# Side-chain requirements of a minibinder against a DUF4369 domain-containing protein

The starting design was an 82-residue, three-helix minibinder, modelled against the strands and an adjoining loop of a DUF4369 domain-containing protein from *Mucilaginibacter*. All structures and outcomes described here were predicted by computation, and none was measured.

Target sequence: MKRYKFFCIAALLLLCVQARAQYLSDYTGRPYYLKTNDGIQGSELLTDNWLKGTVDFANGKTANAILNYNVYGDELLFKSPQDSSVQAFVDPVKSFSIKGITLEGSDQTDMNFSNGFPAVDDQTAKTFYQVVGDGKVKLLHYYKKKVQESTGFASQVTTKTFITATSYYLFADNKMTKIKPSQKTILAALSDKADKIQEYVKANKVDFKSDAALAKLFSYYSSL

Starting binder sequence: QQYFDDDVDDDERRYGKQFFQQQYRDYSGSQQNKDFRFTDDDLIILKYFYQQNQQGGFRDGRIRQQFLQFFQAFLQRYQQQQ

The two are predicted to dock like this:
């Protein structure tokens, strides 16, 4: 009993390790050059640390990888498991999730990104958005950074720095609408449940500048 | 400049905050961002100095001295809130 149960358990563990290694080897990367290496201050990346995540490819395959998101170049990146080099996926990605993110001043959370939304402003169907609010009406956060020159008042040195230039979109009825999240704009978007949403907003003192608060509001909306 | 809609105002507020953090790091030598509290009046003033900096205005000693006065007053208020 003990010997063949140990053999079966060991065989199952070996199969799991093999399947995991096979999934990691089933995607191809290309080298990616970070603009931070050109002496630009700050970071072009969403997070300071590279984090575990999942990737859903357009061909239906999935993978686990160590991810970051390039918010300057609008590109999902991974660390090669062989040499830790920064790479981009060759195969088209439909969606991805980065787990355990801590942004400045926030608790750890998971962030889910998708593309395939209609073109708007300078974005295309290939552009990734964080899905902050999901359901019949979606609230999307577009993360973007730009390079800005500035002169220090004390040093008189001119430097280039990555700066944040993010925006939000509502997706409903196959239409993308740029918004500033506010009580007015969100209640208008969720008007079929307006009474309950207004009560929730008052009771929870919703901060419409907080993605975490907006995510909880949209989760509540979807439960109605 | 011709940025007068609500979207421009939000961007200018964010840029003003980031600009102040850059100036603080430049002045202090610290690599840390501080969790500063900005009033609406602070953000209006930072919008002005940010725009001046983008136009090369920090080469003008008068503008730099005005920013230094704001900067020092701001830090004094921040320390009183600790």
């Amino acid at each position: 009993m003990k010997r063949y149960k140990f053999f079966c358990i060991a065989a199952l563990l070996l199969l799991c390790v093999q399947a995991r290694a096979q999934y990691l080897s089933d995607y191809t990367g290309r080298p990616y050059y970070l603009k931070t290496n050109d002496g630009i201050q700050g970071s072009e990346l969403l997070t300071d640390n590279w984090l575990k995540g999942t990737v859903d490819f357009a061909n239906g395959k999935t993978a686990n990888a160590i991810l970051n998101y390039n918010v300057y170049g609008d590109e999902l990146l991974f660390k090669s498991p062989q040499d830790s080099s920064v790479q981009a996926f060759v195969d088209p990605v439909k969606s991805f999730s980065i787990k355990g993110i801590t942004l400045e001043g926030s608790d750890q959370t998971d962030m889910n990104f998708s593309n395939g939304f209609p073109a708007v402003d300078d974005q295309t169907a290939k552009t990734f958005y964080q899905v902050v609010g999901d359901g019949k009406v979606k609230l999307l956060h577009y993360y973007k950074k730009k390079v800005q020159e500035s002169t220090g008042f004390a040093s008189q040195v001119t430097t280039k720095t990555f700066i944040t230039a993010t925006s939000y979109y509502l997706f409903a009825d196959n239409k993308m609408t740029k918004i500033k999240p506010s009580q007015k704009t969100i209640l208008a978007a969720l008007s079929d449940k307006a009474d309950k949403i207004q009560e929730y907003v008052k009771a929870n003192k919703v901060d419409f500048k907080s993605d975490a608060a907006l995510a909880k509001l949209f989760s509540y909306y979807s439960s109605l | 400049q011709q940025y007068f809609d609500d979207d421009v105002d939000d961007d200018e507020r964010r840029y003003g905050k980031q600009f102040f953090q850059q100036q603080y790091r430049d002045y202090s030598g610290s690599q840390q961002n501080k969790d500063f509290r900005f009033t609406d009046d602070d953000l209006i003033i930072l919008k002005y100095f940010y725009q001046q900096n983008q136009q090369g205005g920090f080469r003008d000693g008068r503008i730099r001295q005005q920013f230094l006065q704001f900067f020092q007053a701001f830090l004094q208020r921040y320390q009183q809130q600790q």

Helix 1 of the binder ran along the site, with Tyr15 and Gln18 against the target's Ile163, and Gln23 and Asp26 hydrogen-bonded to the target backbone between Thr151 and Ser155. Helix 2 met the strand carrying the target's Gln148 and Ser150. The target's loop residue Phe153 was surrounded by binder side chains, including Tyr27, Phe58, Arg64, Phe67, Leu68 and Phe71.

Each variant was made from the best design so far, termed the template, and compared with it. Throughout, residues numbered above 100 belong to the target and the others to the binder.

## 1. D6E, Y15Q and Q54V

The first variant combined D6E, at a loop position without stable target contact, with Y15Q and Q54V. Tyr15 had rested against Ile163 and Ala165, and Gln54 in helix 2 had hydrogen-bonded to Gln148. The variant ranked lower and could not be placed reliably on the target. Loss of either the aromatic packing or the hydrogen bond may have contributed.

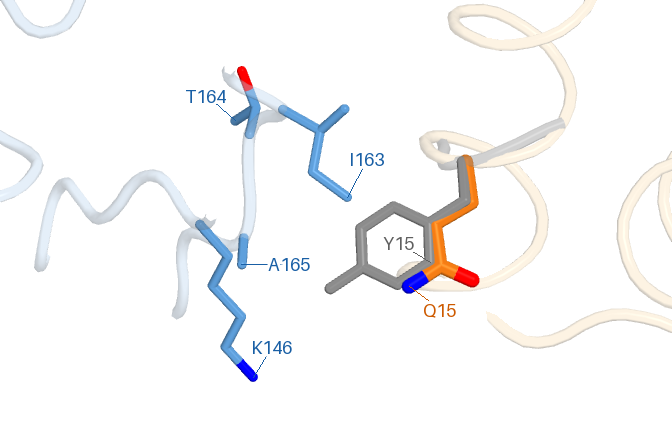
Y15Q overlaid on the template's pose, with the old side chain in gray, the new one in orange and target residues Lys146, Ile163, Thr164 and Ala165 in blue. Here and below, any dashes link polar atoms that lie close in one sampled model; some don't hold up in repeat predictions, and the text doesn't count them.

## 2. Y3F and R14Q

Y3F altered a loop residue with no lasting contact, while R14Q replaced a helix 1 arginine lying against Thr164. This pair ranked higher and became the template. Phe3 remained uninvolved and Gln14 only grazed Thr164, but hydrogen bonds appeared between the Tyr15 backbone and Gln148, and between Gln22 and Thr159. A shorter, neutral residue may have let helix 1 settle better, although neither mutation was tested alone.

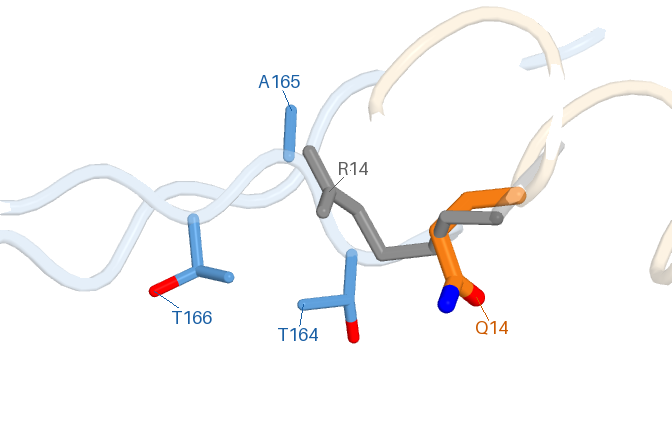
R14Q beside target residues Thr164, Ala165 and Thr166.

## 3. Y15A, F19I and F71Y

Three aromatic residues were changed: Tyr15 and Phe19 in helix 1, which lay against Ile163 and Ser150 respectively, and Phe71 in helix 3, which touched Phe153. The result ranked far lower, with no dependable pose. Stripping rings from helix 1 probably cost packing surface, and a new hydroxyl near Phe153 may also have been unwelcome.

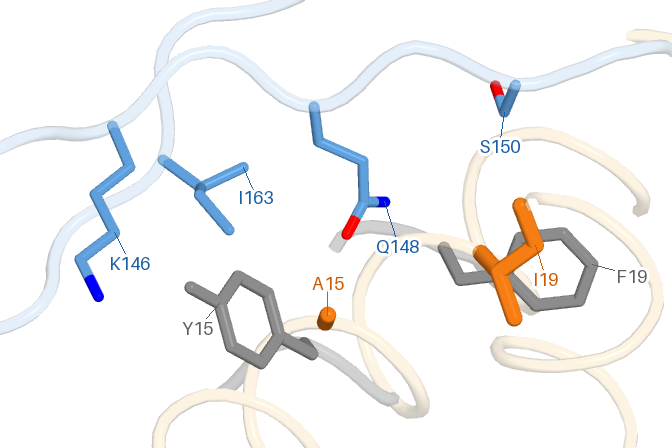
Y15A and F19I with target residues Lys146, Gln148, Ser150 and Ile163.

## 4. Y27E and R59L

Y27E replaced a helix 1 ring that contacted Phe153, and R59L a loop arginine that only brushed Gln156. Together they ranked far lower and left the binder's placement uncertain. A carboxylate is costly to bury beside a phenyl ring, which offers one explanation, but an effect of losing Arg59 could not be excluded.

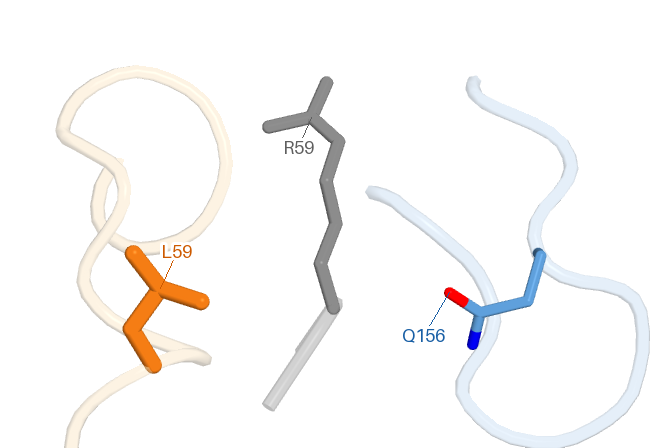
R59L overlaid on the template's pose, near target residue Gln156.

## 5. F58L

Phe58, in the loop between helices 2 and 3, belonged to the group around Phe153. With leucine in its place the design ranked higher, and F58L was carried forward.

Leu58 gave up the Phe153 contact, and its backbone hydrogen-bonded to Gln156. The binder shifted, bringing Asp9 against Lys180 and letting Asp11 touch Ala165 and form a salt bridge with Lys144. The hydrogen bonds gained in variant 2 disappeared, as did the contact of Phe19 with Ser150. The benefit probably came from this repositioning more than from leucine's own packing.

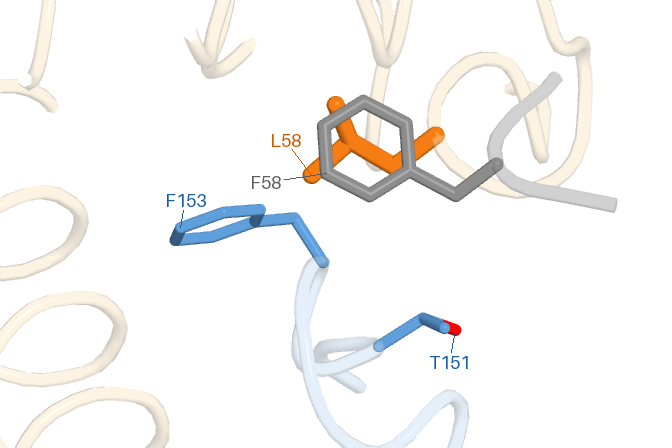
F58L with target residues Thr151 and Phe153.

## 6. D10F

Asp10 in helix 1 had no persistent target contact in the new template. Substituting phenylalanine gave a far lower ranking. The ring lay against Lys180, while Asp9 lost its contact with that lysine. An acidic patch may suit this basic neighbour better than an exposed hydrophobic ring, though the contact changes seemed small for so large a fall.

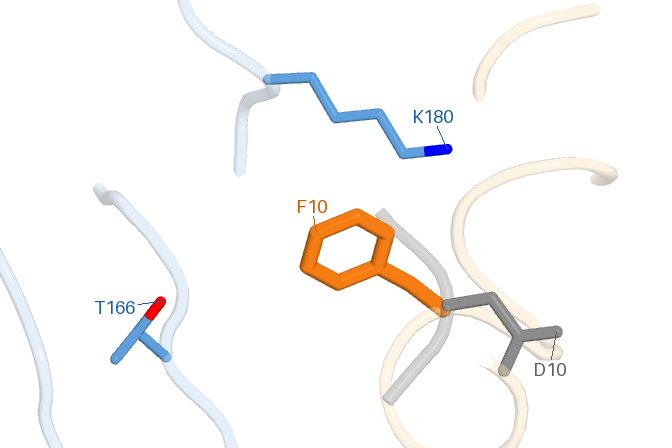
D10F near target residues Thr166 and Lys180.

## 7. F19W, Q23I and D26K

These mutations all fell in helix 1. Phe19 no longer made a stable contact, whereas Gln23 hydrogen-bonded to the backbone of Thr151 and Phe153, and Asp26 to Ser155 and the Ala154 backbone. The variant ranked far lower, and no reliable complex emerged. Isoleucine has no hydrogen-bonding side chain and lysine cannot replace aspartate as an acceptor, so disruption of this polar network was a likely cause. The bulk of tryptophan may have added to it.

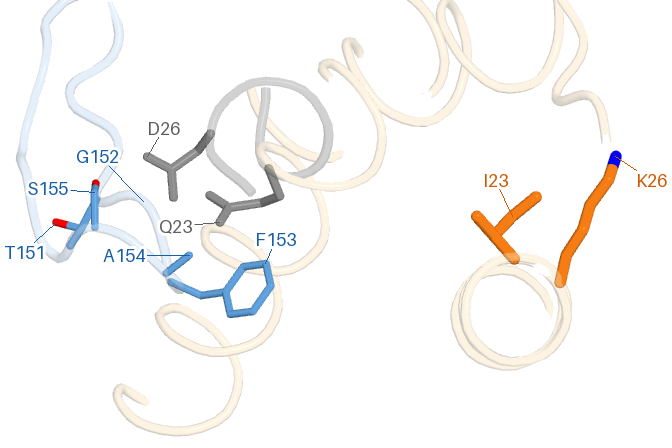
Q23I and D26K overlaid on the template's pose, with target residues Thr151 to Ser155.

## 8. Y15I

Tyr15, which now spread across Lys146, Ile163, Thr164 and Ala165, was changed alone to isoleucine. Y15I ranked far lower and lacked a well-defined pose. Hydrophobicity by itself therefore seemed insufficient here. A short, β-branched side chain probably cannot cover the strand surface as tyrosine does, and the earlier glutamine and alanine variants were consistent with a need for the ring.

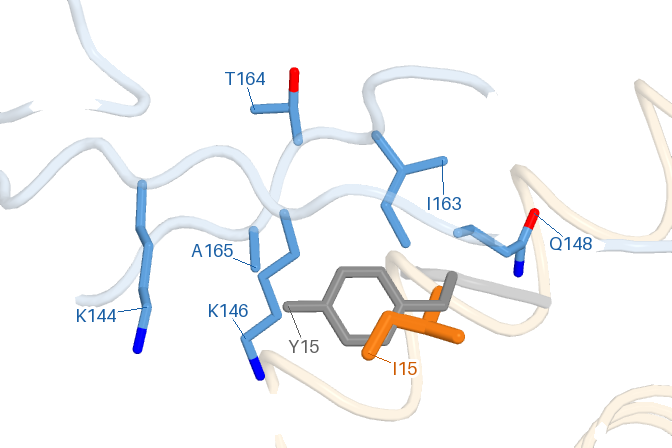
Y15I among target residues including Lys146, Ile163, Thr164 and Ala165.

## 9. D11L, Y27F and Y50R

In the template, Asp11 paired with Lys144, Tyr27 touched Phe153 and Ala154, and Tyr50 in helix 2 leaned on and hydrogen-bonded to Gln148. Mutating all three produced a design that ranked lower.

Leu11 met Lys146 and Ala165 but could form no salt bridge, Phe27 kept the tyrosine's partners, and Arg50 scarcely reached Gln148. The pose also moved, rearranging the contacts of helix 1. The lost polar interactions at positions 11 and 50 were plausible contributors.

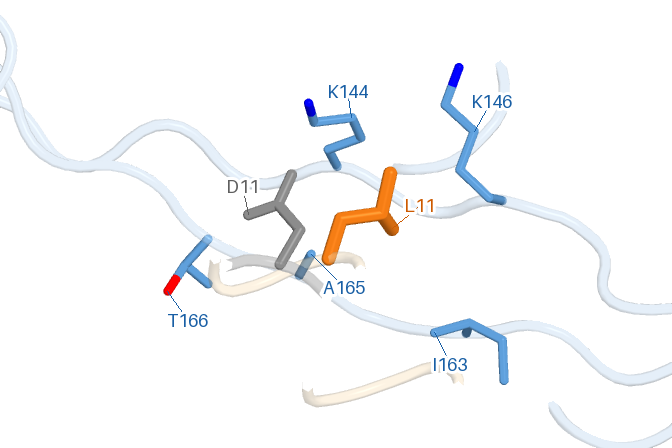
D11L with target residues Lys144, Lys146, Ile163, Ala165 and Thr166.

## 10. V8S and N53D

Val8, in the loop before helix 1, contacted Lys178, and Asn53 in helix 2 hydrogen-bonded to Ser150 and the Thr151 backbone. The V8S and N53D pair ranked lower than the template. Asp53 preserved those bonds, while Ser8 made only a glancing contact with Lys180. Despite new contacts from Asp10 and Gln54, Asp9 lost Lys180 and Asp11 lost Lys144 and Ala165, suggesting that the start of helix 1 was less well seated.

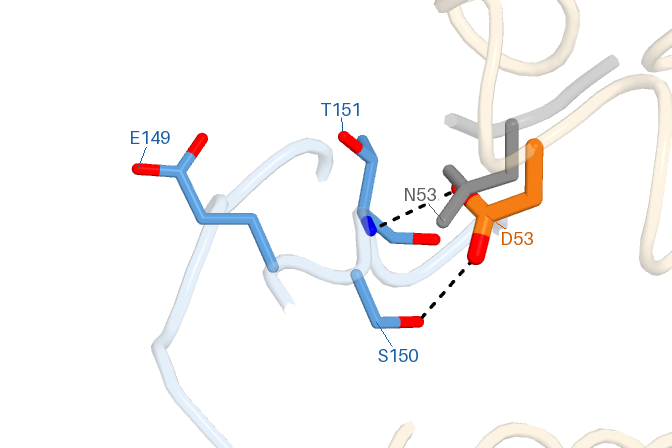
N53D beside target residues Glu149, Ser150 and Thr151.

## 11. F4Y, D26E and F71M

F4Y affected a loop residue outside the interface, D26E lengthened the side chain bonded to the Ala154 and Ser155 backbone, and F71M replaced a ring touching Phe153. This combination ranked lower. Met71 still met Phe153, and Glu26 still bonded to Ser155 but lost the backbone interactions. Tyr27 also parted from Ala154, and Arg64 lost a hydrogen bond to the Phe153 backbone. The extra methylene of glutamate may have spoiled a close fit to the target loop.

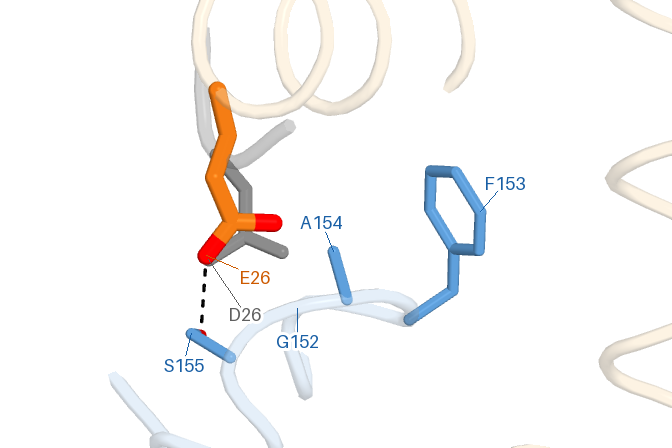
D26E with target residues Gly152, Phe153, Ala154 and Ser155.

## 12. Q18Y, R59A and L68E

Before mutation, Gln18 lay against Ile163 and bonded to the Thr164 backbone, Arg59 touched Thr151 and bonded to Thr158, and Leu68 in helix 3 flanked Phe153. The ranking was far lower. Tyr18 kept the packing without the hydrogen bond, Ala59 hardly met the target, and Glu68 set a charge against Phe153. The bond from the Leu58 backbone to Gln156 was also lost. Any of the three mutations could have been damaging.

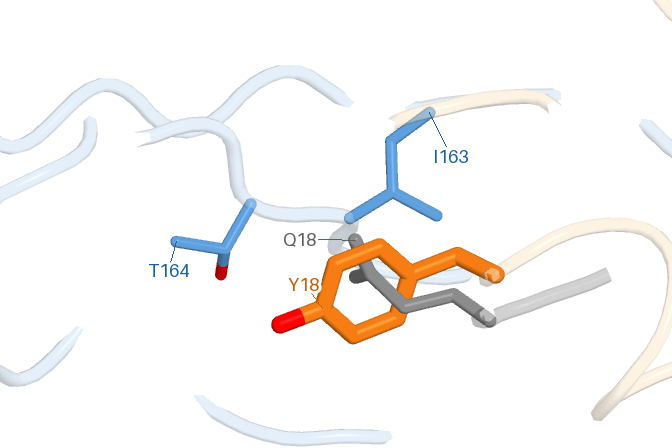
Q18Y against target residues Ile163 and Thr164.

## 13. F4L and Q18L

The non-contacting Phe4 and the helix 1 residue Gln18, partner of Ile163 and Thr164, both became leucine. The variant ranked far lower, and its position on the target was unresolved. Like tyrosine in variant 12, leucine removed the amide that bonded to the Thr164 backbone. This pointed to a role for that bond, although both variants carried other mutations.

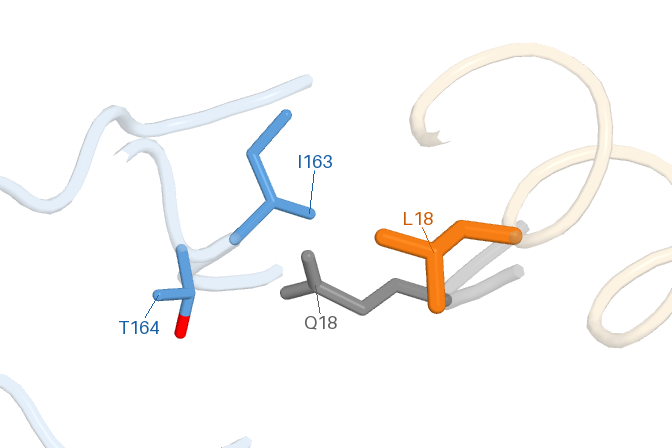
Q18L with target residues Ile163 and Thr164.

## 14. Q22L

Gln22 in helix 1, which hydrogen-bonded to Ser150, was replaced by leucine. The design ranked about the same, and the template was retained. Leu22 rested against Thr161, and Gln54 gained a hydrogen bond to Gln148. These contacts apparently offset the lost bond.

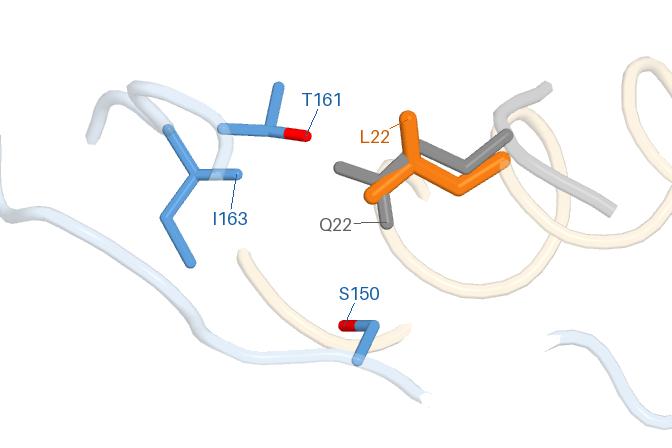
Q22L among target residues Ser150, Thr161 and Ile163.

## 15. Y27F and R59K

Y27F removed the hydroxyl from the ring beside Phe153 and Ala154, and R59K changed the loop residue that engaged Thr151 and Thr158. The pair ranked far lower. Phe27 retained its packing, but Lys59 only skimmed Thr151, Gln156 and Thr158. Positive charge alone may not substitute for the reach and hydrogen bonding of arginine. However, Y27F was also present in the lower-ranking variant 9 and may have shared responsibility.

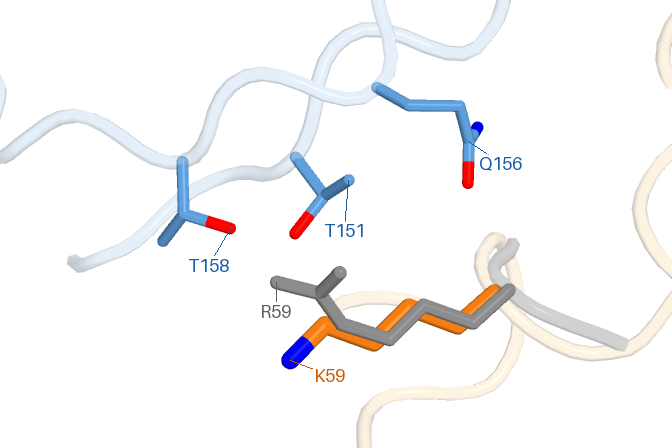
R59K near target residues Thr151, Gln156 and Thr158.

## 16. D11E, Q23A and Y50F

This variant lengthened Asp11, the partner of Lys144, truncated Gln23, which bonded to the Thr151 and Phe153 backbone, and removed the hydroxyl of Tyr50 beside Gln148. It ranked far lower and yielded no trustworthy pose. D11E conserved the charge, whereas Q23A and Y50F deleted hydrogen-bonding groups, making those two the likelier causes.

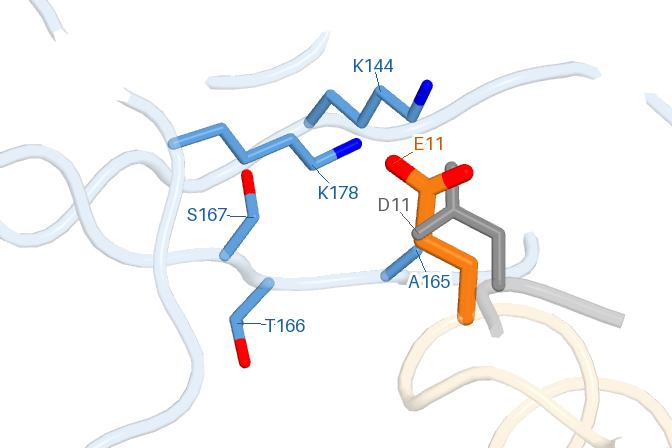
D11E overlaid on the template's pose, with target residues including Lys144, Ala165 and Thr166.

## 17. V8D, Q14R and D26Q

Val8 contacted Lys178, Gln14 by now touched Ala165 and bonded to the Thr166 backbone, and Asp26 held Ala154 and Ser155. With all three replaced, the design ranked far lower and could not be positioned with confidence. Q14R reversed part of variant 2, and D26Q both lengthened and neutralised the side chain at the target loop. Either may have disturbed bonding to the target backbone, and the part played by V8D remained unknown.

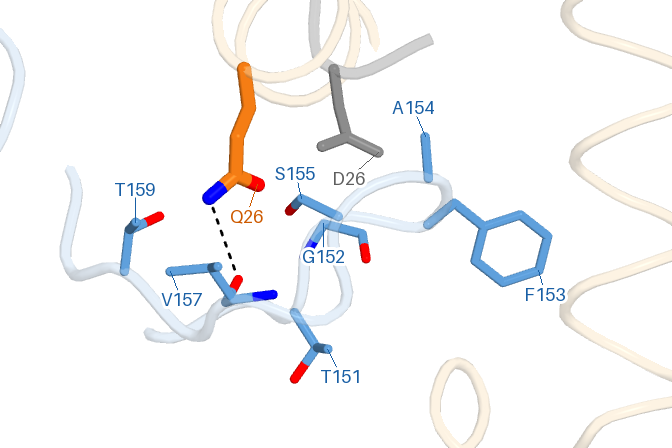
D26Q with target residues Thr151 to Ser155, Val157 and Thr159.

## 18. D11E, L58F and F74Q

D11E extended the acid paired with Lys144, L58F restored the original ring where the binder backbone bonded to Gln156, and F74Q changed a helix 3 residue with no stable target contact. The variant ranked higher and became the template.

Glu11 kept the salt bridge and the Ala165 contact, while Phe58 regained Phe153 without giving up Gln156. Phe19 returned to Ser150, Asn53 lay against Thr151, and Arg59 bonded to the Gln156 backbone, although the Asp9 contact with Lys180 and the Arg64 bond to Phe153 were lost. Phenylalanine thus appeared compatible with the arrangement first reached through leucine, but the gain could not be assigned to one mutation.

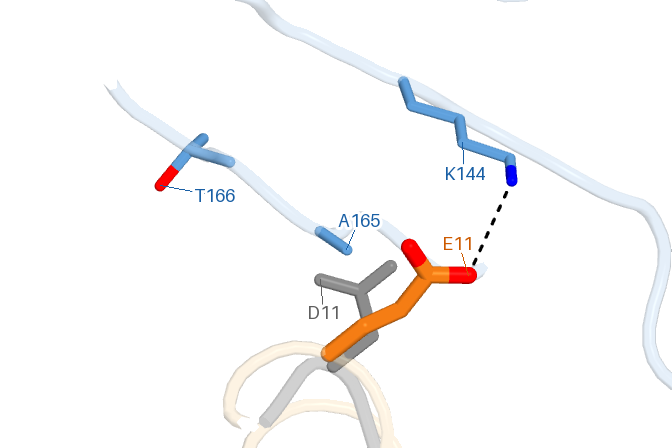
D11E beside target residues Lys144, Ala165 and Thr166.

## The final design and the preferences of the target

Variant 18 was the best design overall, ranking far higher than the start and having a confidently predicted interface. Because position 58 had reverted, its net mutations were Y3F, D11E, R14Q and F74Q.

Final binder sequence: QQFFDDDVDDEERQYGKQFFQQQYRDYSGSQQNKDFRFTDDDLIILKYFYQQNQQGGFRDGRIRQQFLQFFQAQLQRYQQQQ

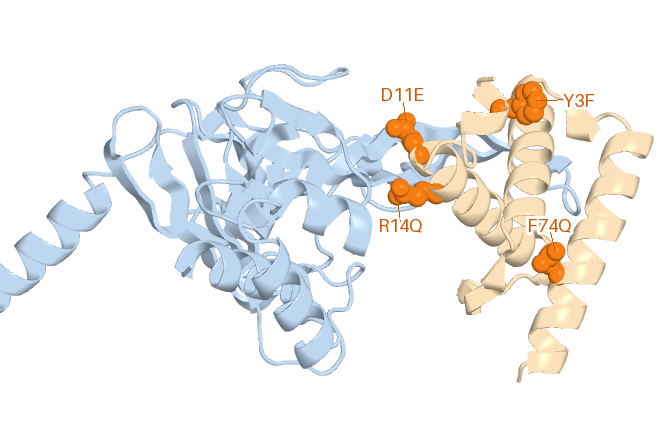
The final complex, with the target in pale blue, the binder in pale orange and side chains differing from the start as orange spheres.

The predictions favored a binder that enclosed the target's Phe153 in largely nonpolar side chains, notably Tyr27, Phe67, Leu68 and Phe71, with phenylalanine or leucine acceptable at position 58. Around this cluster they favored polar groups of the appropriate length: Gln23, Asp26 and Asn53 for the target backbone from Thr151 to Ser155, and Arg59 for Gln156 and Thr158.

Along the strands, the clearest preference was for the broad ring of Tyr15 over Ile163 and Ala165. The favored designs also placed an acid at position 11 opposite Lys144, glutamines at 14 and 18 against the target backbone, and Tyr50 beside Gln148. Position 22 tolerated either glutamine or leucine.

Single mutations argued directly against isoleucine at position 15 and phenylalanine at position 10. Less certainly, since the evidence came from combined mutations, the predictions disfavored carboxylates beside Phe153, shorter substitutes for Arg59, and removing or lengthening the side chains that hydrogen-bonded to the target backbone.